Side-chain changes in a nanobody designed against an FeS assembly protein

The target was the FeS assembly protein from Entomoplasmatales, possibly a single domain of it: MFNKADKIQLRQIIMEHYTEPENKGLIKNEKAIIKFQDSPTCSDEINVQLLIENNKIINARFDGNACAISTASTDILSSKLINLTLSEAEEQLVNYYNMIAGNDYNEQILDELIAFWEINKQGNRINCALLGADGFRKILKGEE

The starting nanobody, numbered sequentially rather than by an antibody scheme, was: EVQLVESGGGLVQAGGSLRLSCVASGISLKDGLLAWYRQPPGNERDWVATIIDDSTSYADSVKGRFTVSRDNAKNTLYLQMNSLEPEDTATYYCWDVRHNIWGQGTLVTVSS

The two are predicted to dock like this:
């Protein structure tokens, strides 16, 4: 459990995932679904990718040119989504959205995503923190 | 031009009801991450309710009394407020979280 009050720890989480992302680089797989994400409020441009088999996320990847907030949040989310069912992935994303919006949320399932718990106090950074999440959500909503 | 405009505020007796509306122009509220906040006199803005698609969340102080909903055809976010109490007195704001756009607010005054 990460300590929300430890600002040094939270910044370190962001920088580690920015400089050494675990899930950056798209895979070549015809079954994988890719969604492009950009934003008029930040100059980031990324692609997010999910490989879904039998109602489970087998792999989650991303690539592109993005700031530390977009890169780190997308990388951490990618790791959290792998091996989840589509329903579990939706629950993870909704919980993350609740945190970003300043709502009540389940802190226990956020793990490293807690690094973004105060991002809503930096209004022009909100879109950066949601860029990857929105892309993954668009893929999930298109799965029928 | 992108705008959110709240309406429906006013003076109401304790125990009464109001429905607030937030009409969007220049952006679509479909699939949005949308919230209601309120600012009591002399205080900071407090979270009230959030809607994400069909999923809703509420502050403990309003659970069971307030309902957030969205009408995509009218591009409008609603807050139905029942069993109002004097502590609900505040200016109510709608917020499009992803675009970081706030409305100008609508005043609700609940008298005892």
């Amino acid at each position: 459990m990460f300590n929300k009050a430890d600002k040094i720890q939270l910044r370190q989480i962001i920088m580690e995932h920015y400089t050494e992302p675990e899930n950056k680089g798209l895979i070549k797989n015809e079954k994988a679904i890719i969604k492009f994400q950009d934003s008029p409020t930040c100059s980031d441009e990324i692609n997010v990718q999910l490989l879904i088999e039998n109602n489970k996320i087998i792999n989650a990847r991303f690539d592109g040119n993005a700031c530390a907030i977009s890169t780190a949040s997308t990388d951490i989310l990618s790791s959290k989504l792998i091996n989840l069912t589509l329903s579990e992935a939706e629950e993870q994303l909704v919980n993350y959205y609740n945190m970003i919006a300043g709502n009540d949320y389940n802190e226990q399932i956020l793990d490293e995503l807690i690094a973004f718990w105060e991002i809503n106090k930096q209004g022009n950074r909100i879109n950066c923190a949601l860029l990857g999440a929105d892309g993954f959500r668009k893929i999930l909503k298109g799965e029928e | 031009e992108v705008q959110l405009v709240e309406s429906g505020g006013g003076l109401v007796q304790a125990g009464g009801s109001l429905r607030l509306s937030c009409v969007a122009s220049g952006i679509s509220l479909k699939d949005g991450l949308l919230a209601w906040y309120r600012q009591p006199p002399g205080n900071e803005r407090d979270w009230v309710a959030t809607i994400i698609d069909d999923s809703t969340s509420y502050a403990d102080s309003v659970k069971g009394r307030f309902t957030v909903s969205r009408d995509n055809a009218k591009n409008t976010l609603y807050l139905q407020m029942n069993s109002l109490e004097p502590e609900d007195t505040a200016t109510y704001y709608c917020w499009d979280v992803r675009h970081n756009i706030w409305g100008q607010g609508t005043l609700v005054t609940v008298s005892s």

All structures and effects on binding described here were predicted by computation, not measured.

1. The first candidate carried D53->L in the nanobody's CDR2, where the aspartate formed a salt bridge with target R137. Predicted affinity fell sharply, and the change was dropped. No reliable binding pose emerged. Leucine cannot pair with a positive charge, so losing the salt bridge was the likely cause.

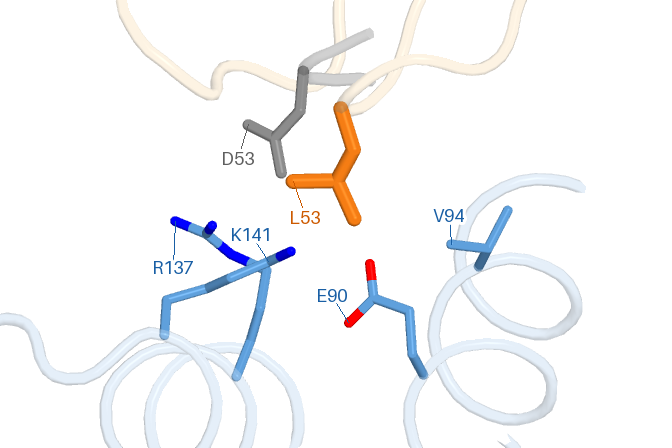
D53->L near target R137 and K141, with the old side chain in gray, the new one in orange and target residues in blue. Each close-up shows one of several predicted models, with close polar atoms joined by dashes; the description keeps to bonds found in a majority of the models.

2. V97->I lengthened a CDR3 side chain that rested against target A101. Predicted binding was weaker than for the starting design, which remained the current lead. The complex could not be modelled with confidence, though the result suggested little room for an extra carbon.

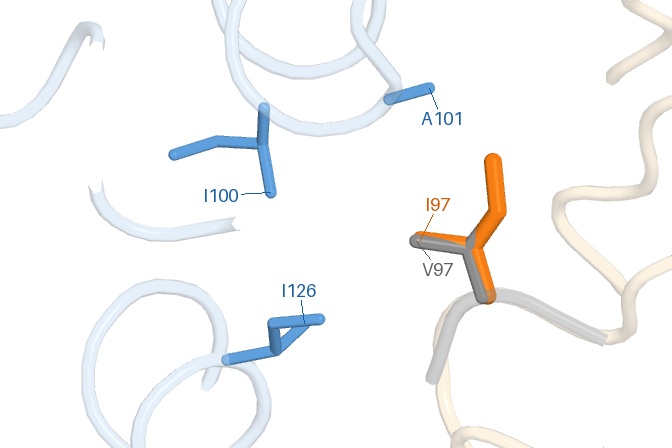
V97->I, laid onto the earlier design's pose, with target I100, A101 and I126.

3. D53->Q exchanged the aspartate paired with target R137 for a longer, neutral amide. Predicted affinity was much lower, and the aspartate stayed. The pose was again uncertain. Glutamine can form hydrogen bonds, so polarity alone seemed a poor substitute for a short, negatively charged side chain.

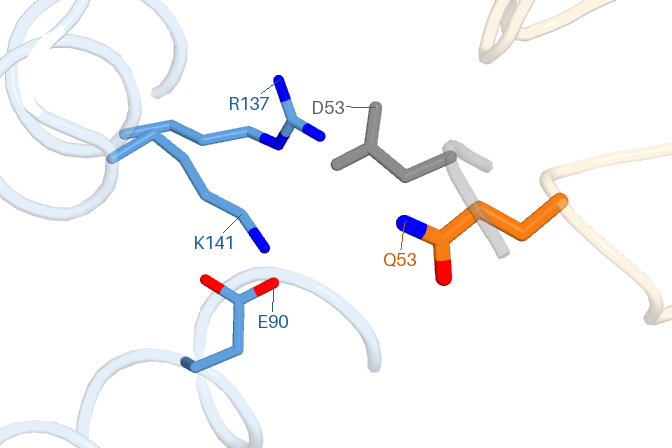
D53->Q with target E90, R137 and K141.

4. In CDR2, S55->Y replaced a serine that only grazed target V94. Predicted affinity rose, and this candidate became the current lead. The tyrosine packed against V94, probably because its ring could cover a hydrophobic patch of helix that serine was too small to bury.

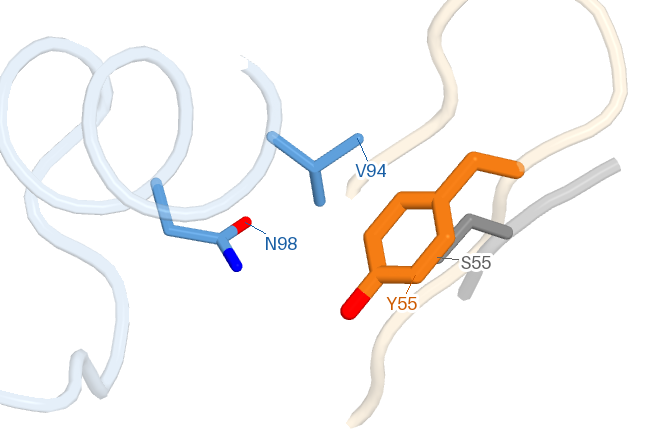
S55->Y with target V94 and N98.

5. A59->Y enlarged a CDR2 residue that made only glancing contact with D104, in a target loop. Predicted affinity was essentially unchanged, so the current lead kept its alanine. The tyrosine found no lasting partner on the target, which probably explained why its bulk added nothing.

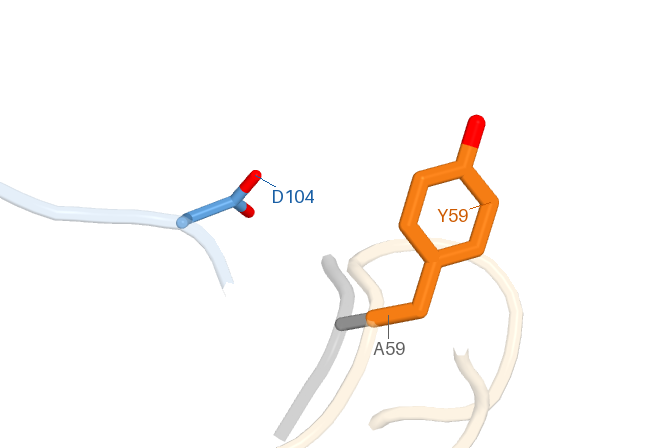
A59->Y with target D104.

6. The CDR1 change L33->W replaced a leucine lying against target Y97. Predicted binding was far weaker, and leucine was retained. No dependable pose was obtained, but a broad, rigid indole may have been too large for the space beside the target helix.

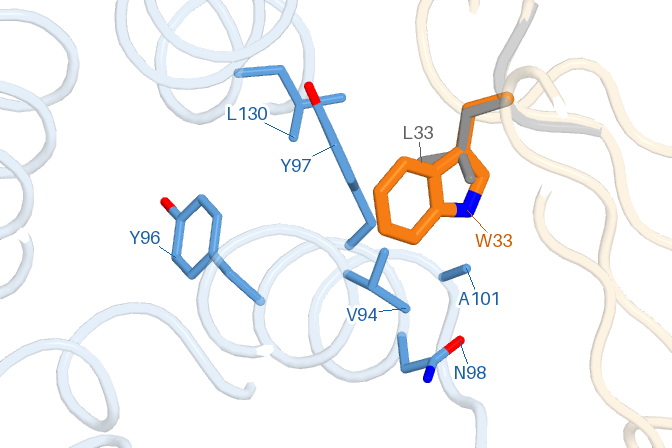
L33->W, laid onto the earlier design's pose, with target Y97, N98, A101 and their neighbours.

7. R98->W altered a CDR3 arginine that packed against target L130 and formed a salt bridge with target D134. Predicted affinity fell steeply, leaving the current lead in place. The binding pose was unresolved. Tryptophan may have been too bulky to sit against L130 while offering D134 a polar partner.

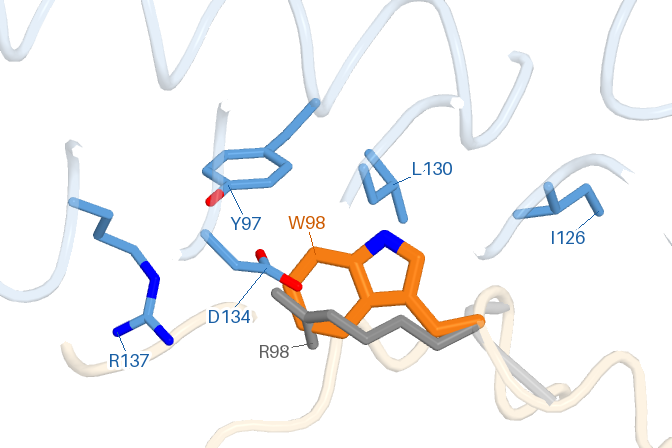
R98->W, laid onto the earlier design's pose, with target L130, D134 and R137.

8. R98->H put a smaller ring in place of the same arginine, the partner of target L130 and D134. Predicted affinity was higher, and the candidate, which also carried Y55, became the current lead. Histidine packed against both residues and hydrogen-bonded to D134, so a salt bridge was evidently not required. Elsewhere, the backbone of binder D31 gained a hydrogen bond to target R137, binder I52 packed against R137, and binder L33 against target A101. The compact side chain may have let the neighbouring loops settle closer.

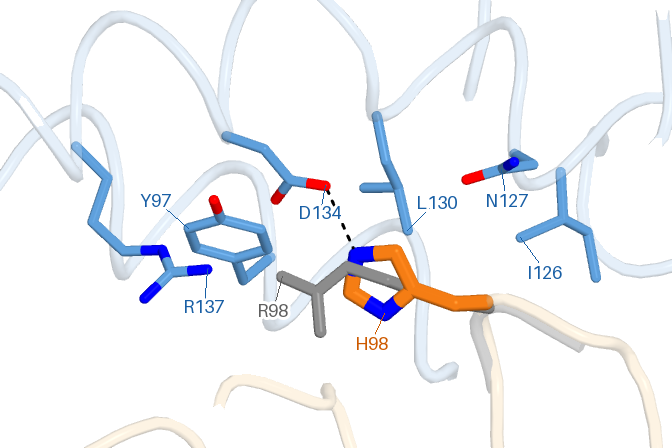
R98->H with target L130, D134 and R137.

9. D53->N removed the aspartate's charge while keeping its shape. In the current lead, D53 packed against and formed salt bridges with target R137 and K141, although it also lay near the negatively charged target E143. Predicted binding was much weaker, and the change was discarded. Asparagine hydrogen-bonded to R137 and E143, but the salt bridges disappeared, as did the bond from the binder's D31 backbone to R137. Attraction to the basic pair apparently outweighed any repulsion from E143.

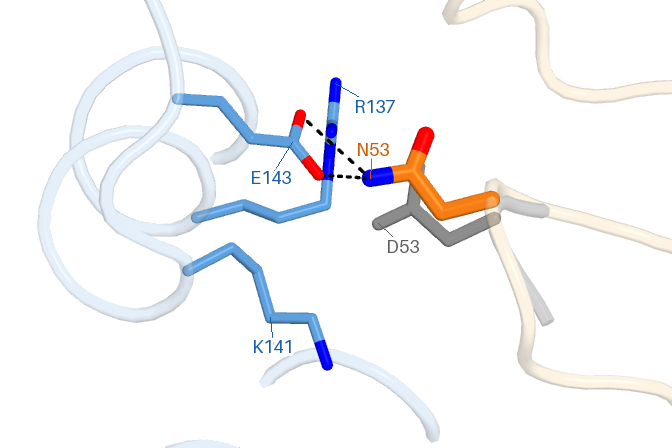
D53->N with target R137, K141 and E143.

10. S57->L replaced a CDR2 serine that hydrogen-bonded to target N98. A large fall in predicted affinity followed, so serine stayed. Leucine packed against target A101 and the nanobody shifted, separating binder L33 from A101 and binder Y55 from target E90. Binder D60 also moved away from the like charge of target D104, but that relief seemed too small to repay the lost hydrogen bond and packing.

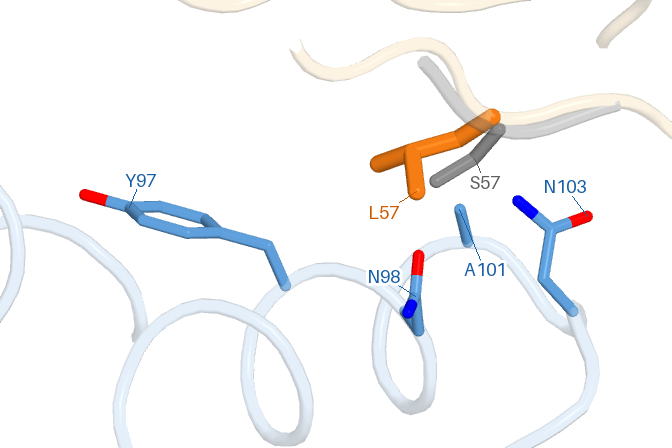
S57->L with target Y97, N98, A101 and N103, the old binder laid onto the new pose.

11. In CDR3, W95->L shrank a tryptophan that lay against target A101 and N120. Predicted affinity was far lower, and the current lead was kept. Leucine made no persistent contact with the target, and binder V97 lost its packing against target I126. The indole's reach probably mattered, since a smaller hydrophobic group could not span the gap.

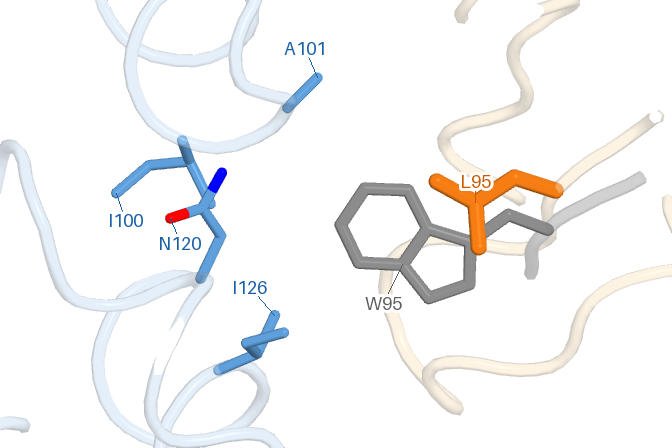
W95->L with target A101, N120 and I126.

12. D53->P introduced proline in place of the aspartate that paired with target R137 and K141. Predicted affinity fell heavily, and the change was not carried forward. Proline still touched R137, but without salt bridges, and the binder's D31 backbone lost its hydrogen bond to that arginine. The missing charge was again the likely cause, perhaps compounded by a constrained loop.

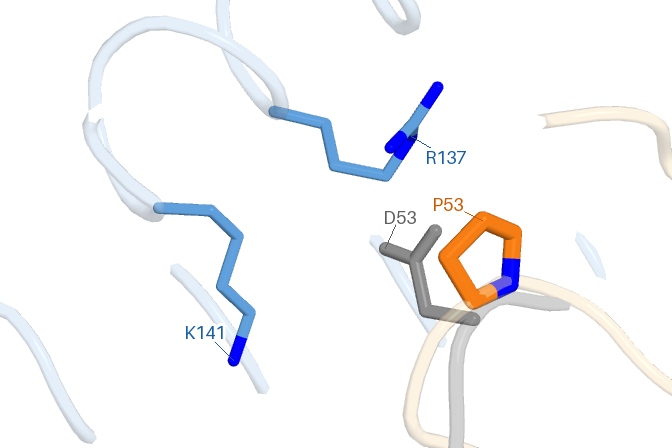
D53->P with target R137 and K141.

13. N100->T substituted threonine for a CDR3 asparagine that packed against target G123 and I126. This candidate's predicted binding was far weaker, so asparagine remained. With no trustworthy pose, the contacts could not explain the result, although threonine's branching near the backbone may have suited the loop poorly.

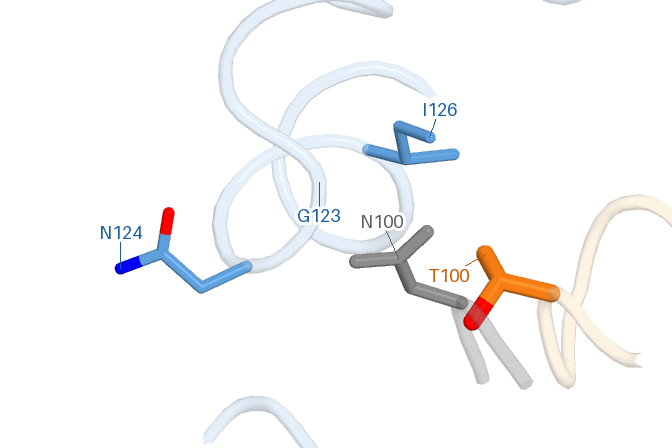
N100->T with target G123, N124 and I126.

14. L33->Y exchanged the CDR1 leucine, by then packed against target Y97 and A101, for a hydroxyl-bearing ring. Predicted affinity was much lower, and the current lead stood. Tyrosine kept that packing and hydrogen-bonded to target N98 and to the backbone of Y97 and N98, while binder Y37 gained a hydrogen bond to target N103. However, binder W95 lost contact with target N120, and binder N100 with target I126. As with tryptophan, the ring was probably too large, here gaining local bonds at the expense of CDR3 packing.

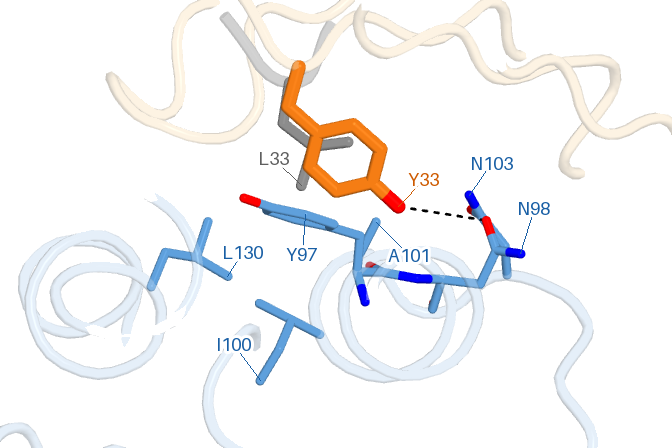
L33->Y with target Y97, N98, A101 and N103.

15. D53->W placed a large aromatic group where aspartate formed salt bridges with target R137 and K141. Predicted affinity fell, though less severely than with the other replacements at this position, and D53 was kept. Tryptophan packed against target Y97 and R137, which may have partly offset the lost charge. Binder D31 and I52 nevertheless lost their contacts with R137, and binder W47 its hydrogen bond to target N103.

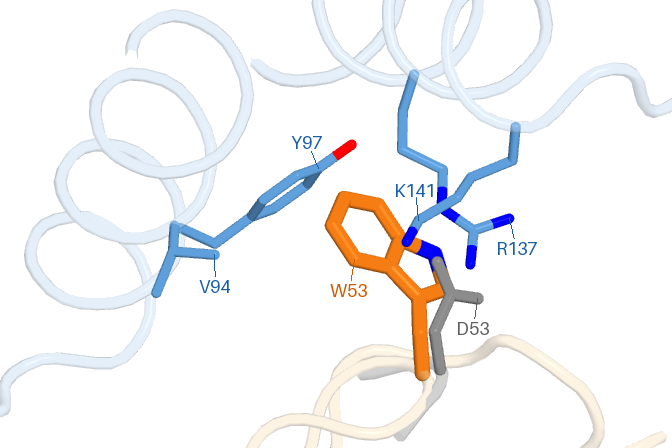
D53->W with target Y97, R137 and K141.

16. G32->S added a side chain to a CDR1 glycine that had no consistent contact with the target. Predicted binding was stronger, and the candidate became the current lead. Serine likewise made no lasting contact, so the interface offered no direct explanation. It may have steadied the loop between binder D31 and L33, since serine allows fewer backbone conformations than glycine.

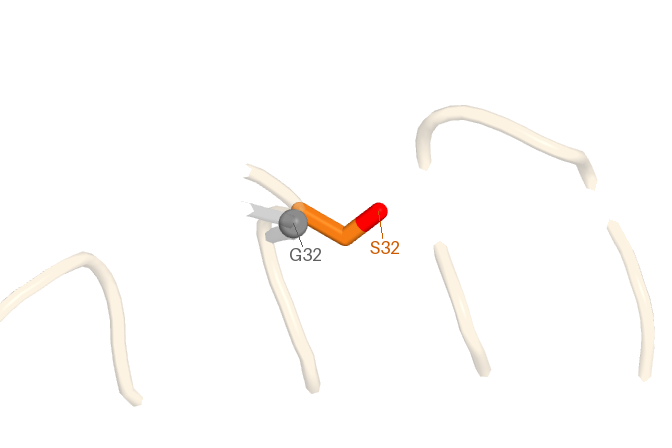
G32->S, with no target residue close enough to be drawn.

The best design overall combined G32->S/S55->Y/R98->H. Its predicted affinity was much higher than that of the starting nanobody, and its interface was modelled with confidence.

Its sequence was: EVQLVESGGGLVQAGGSLRLSCVASGISLKDSLLAWYRQPPGNERDWVATIIDDYTSYADSVKGRFTVSRDNAKNTLYLQMNSLEPEDTATYYCWDVHHNIWGQGTLVTVSS

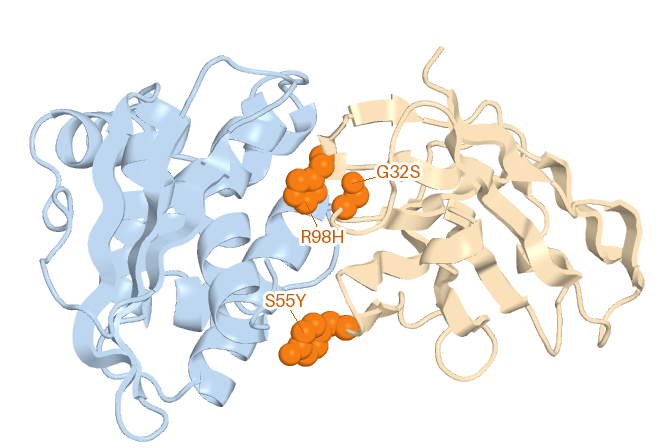
The final complex, with the target in pale blue, the binder in pale orange and the side chains that differ from the start as orange spheres.

Against this target, the predictions favored an aspartate at binder position 53 to pair with target R137 and K141, supported by binder I52 and the backbone of D31. They favored a compact hydrogen-bonding ring, histidine, at binder 98 against target L130 and D134. Along the target helix from E90 to A101, the preferred binder residues were tyrosine at 55 to cover V94 and hydrogen-bond to E90, serine at 57 to bond to N98, and leucine at 33 to fit against Y97 and A101.

In the binder's CDR3, position 95 needed the reach of tryptophan toward target A101 and N120, asparagine at 100 suited target G123 and I126, and valine was preferred at 97. Serine at binder 32 was favored without touching the target. Binder Y37, W47 and T50 also met the target's A101 to D104 stretch, but were never varied.

The predictions argued against removing the charge at binder 53, placing large aromatics at 33 or tryptophan at 98, substituting leucine at 57 or 95, and introducing isoleucine at 97 or threonine at 100. Added bulk was favored at binder 55, where it reached a hydrophobic surface, and made no appreciable difference at 59, where it found no partner.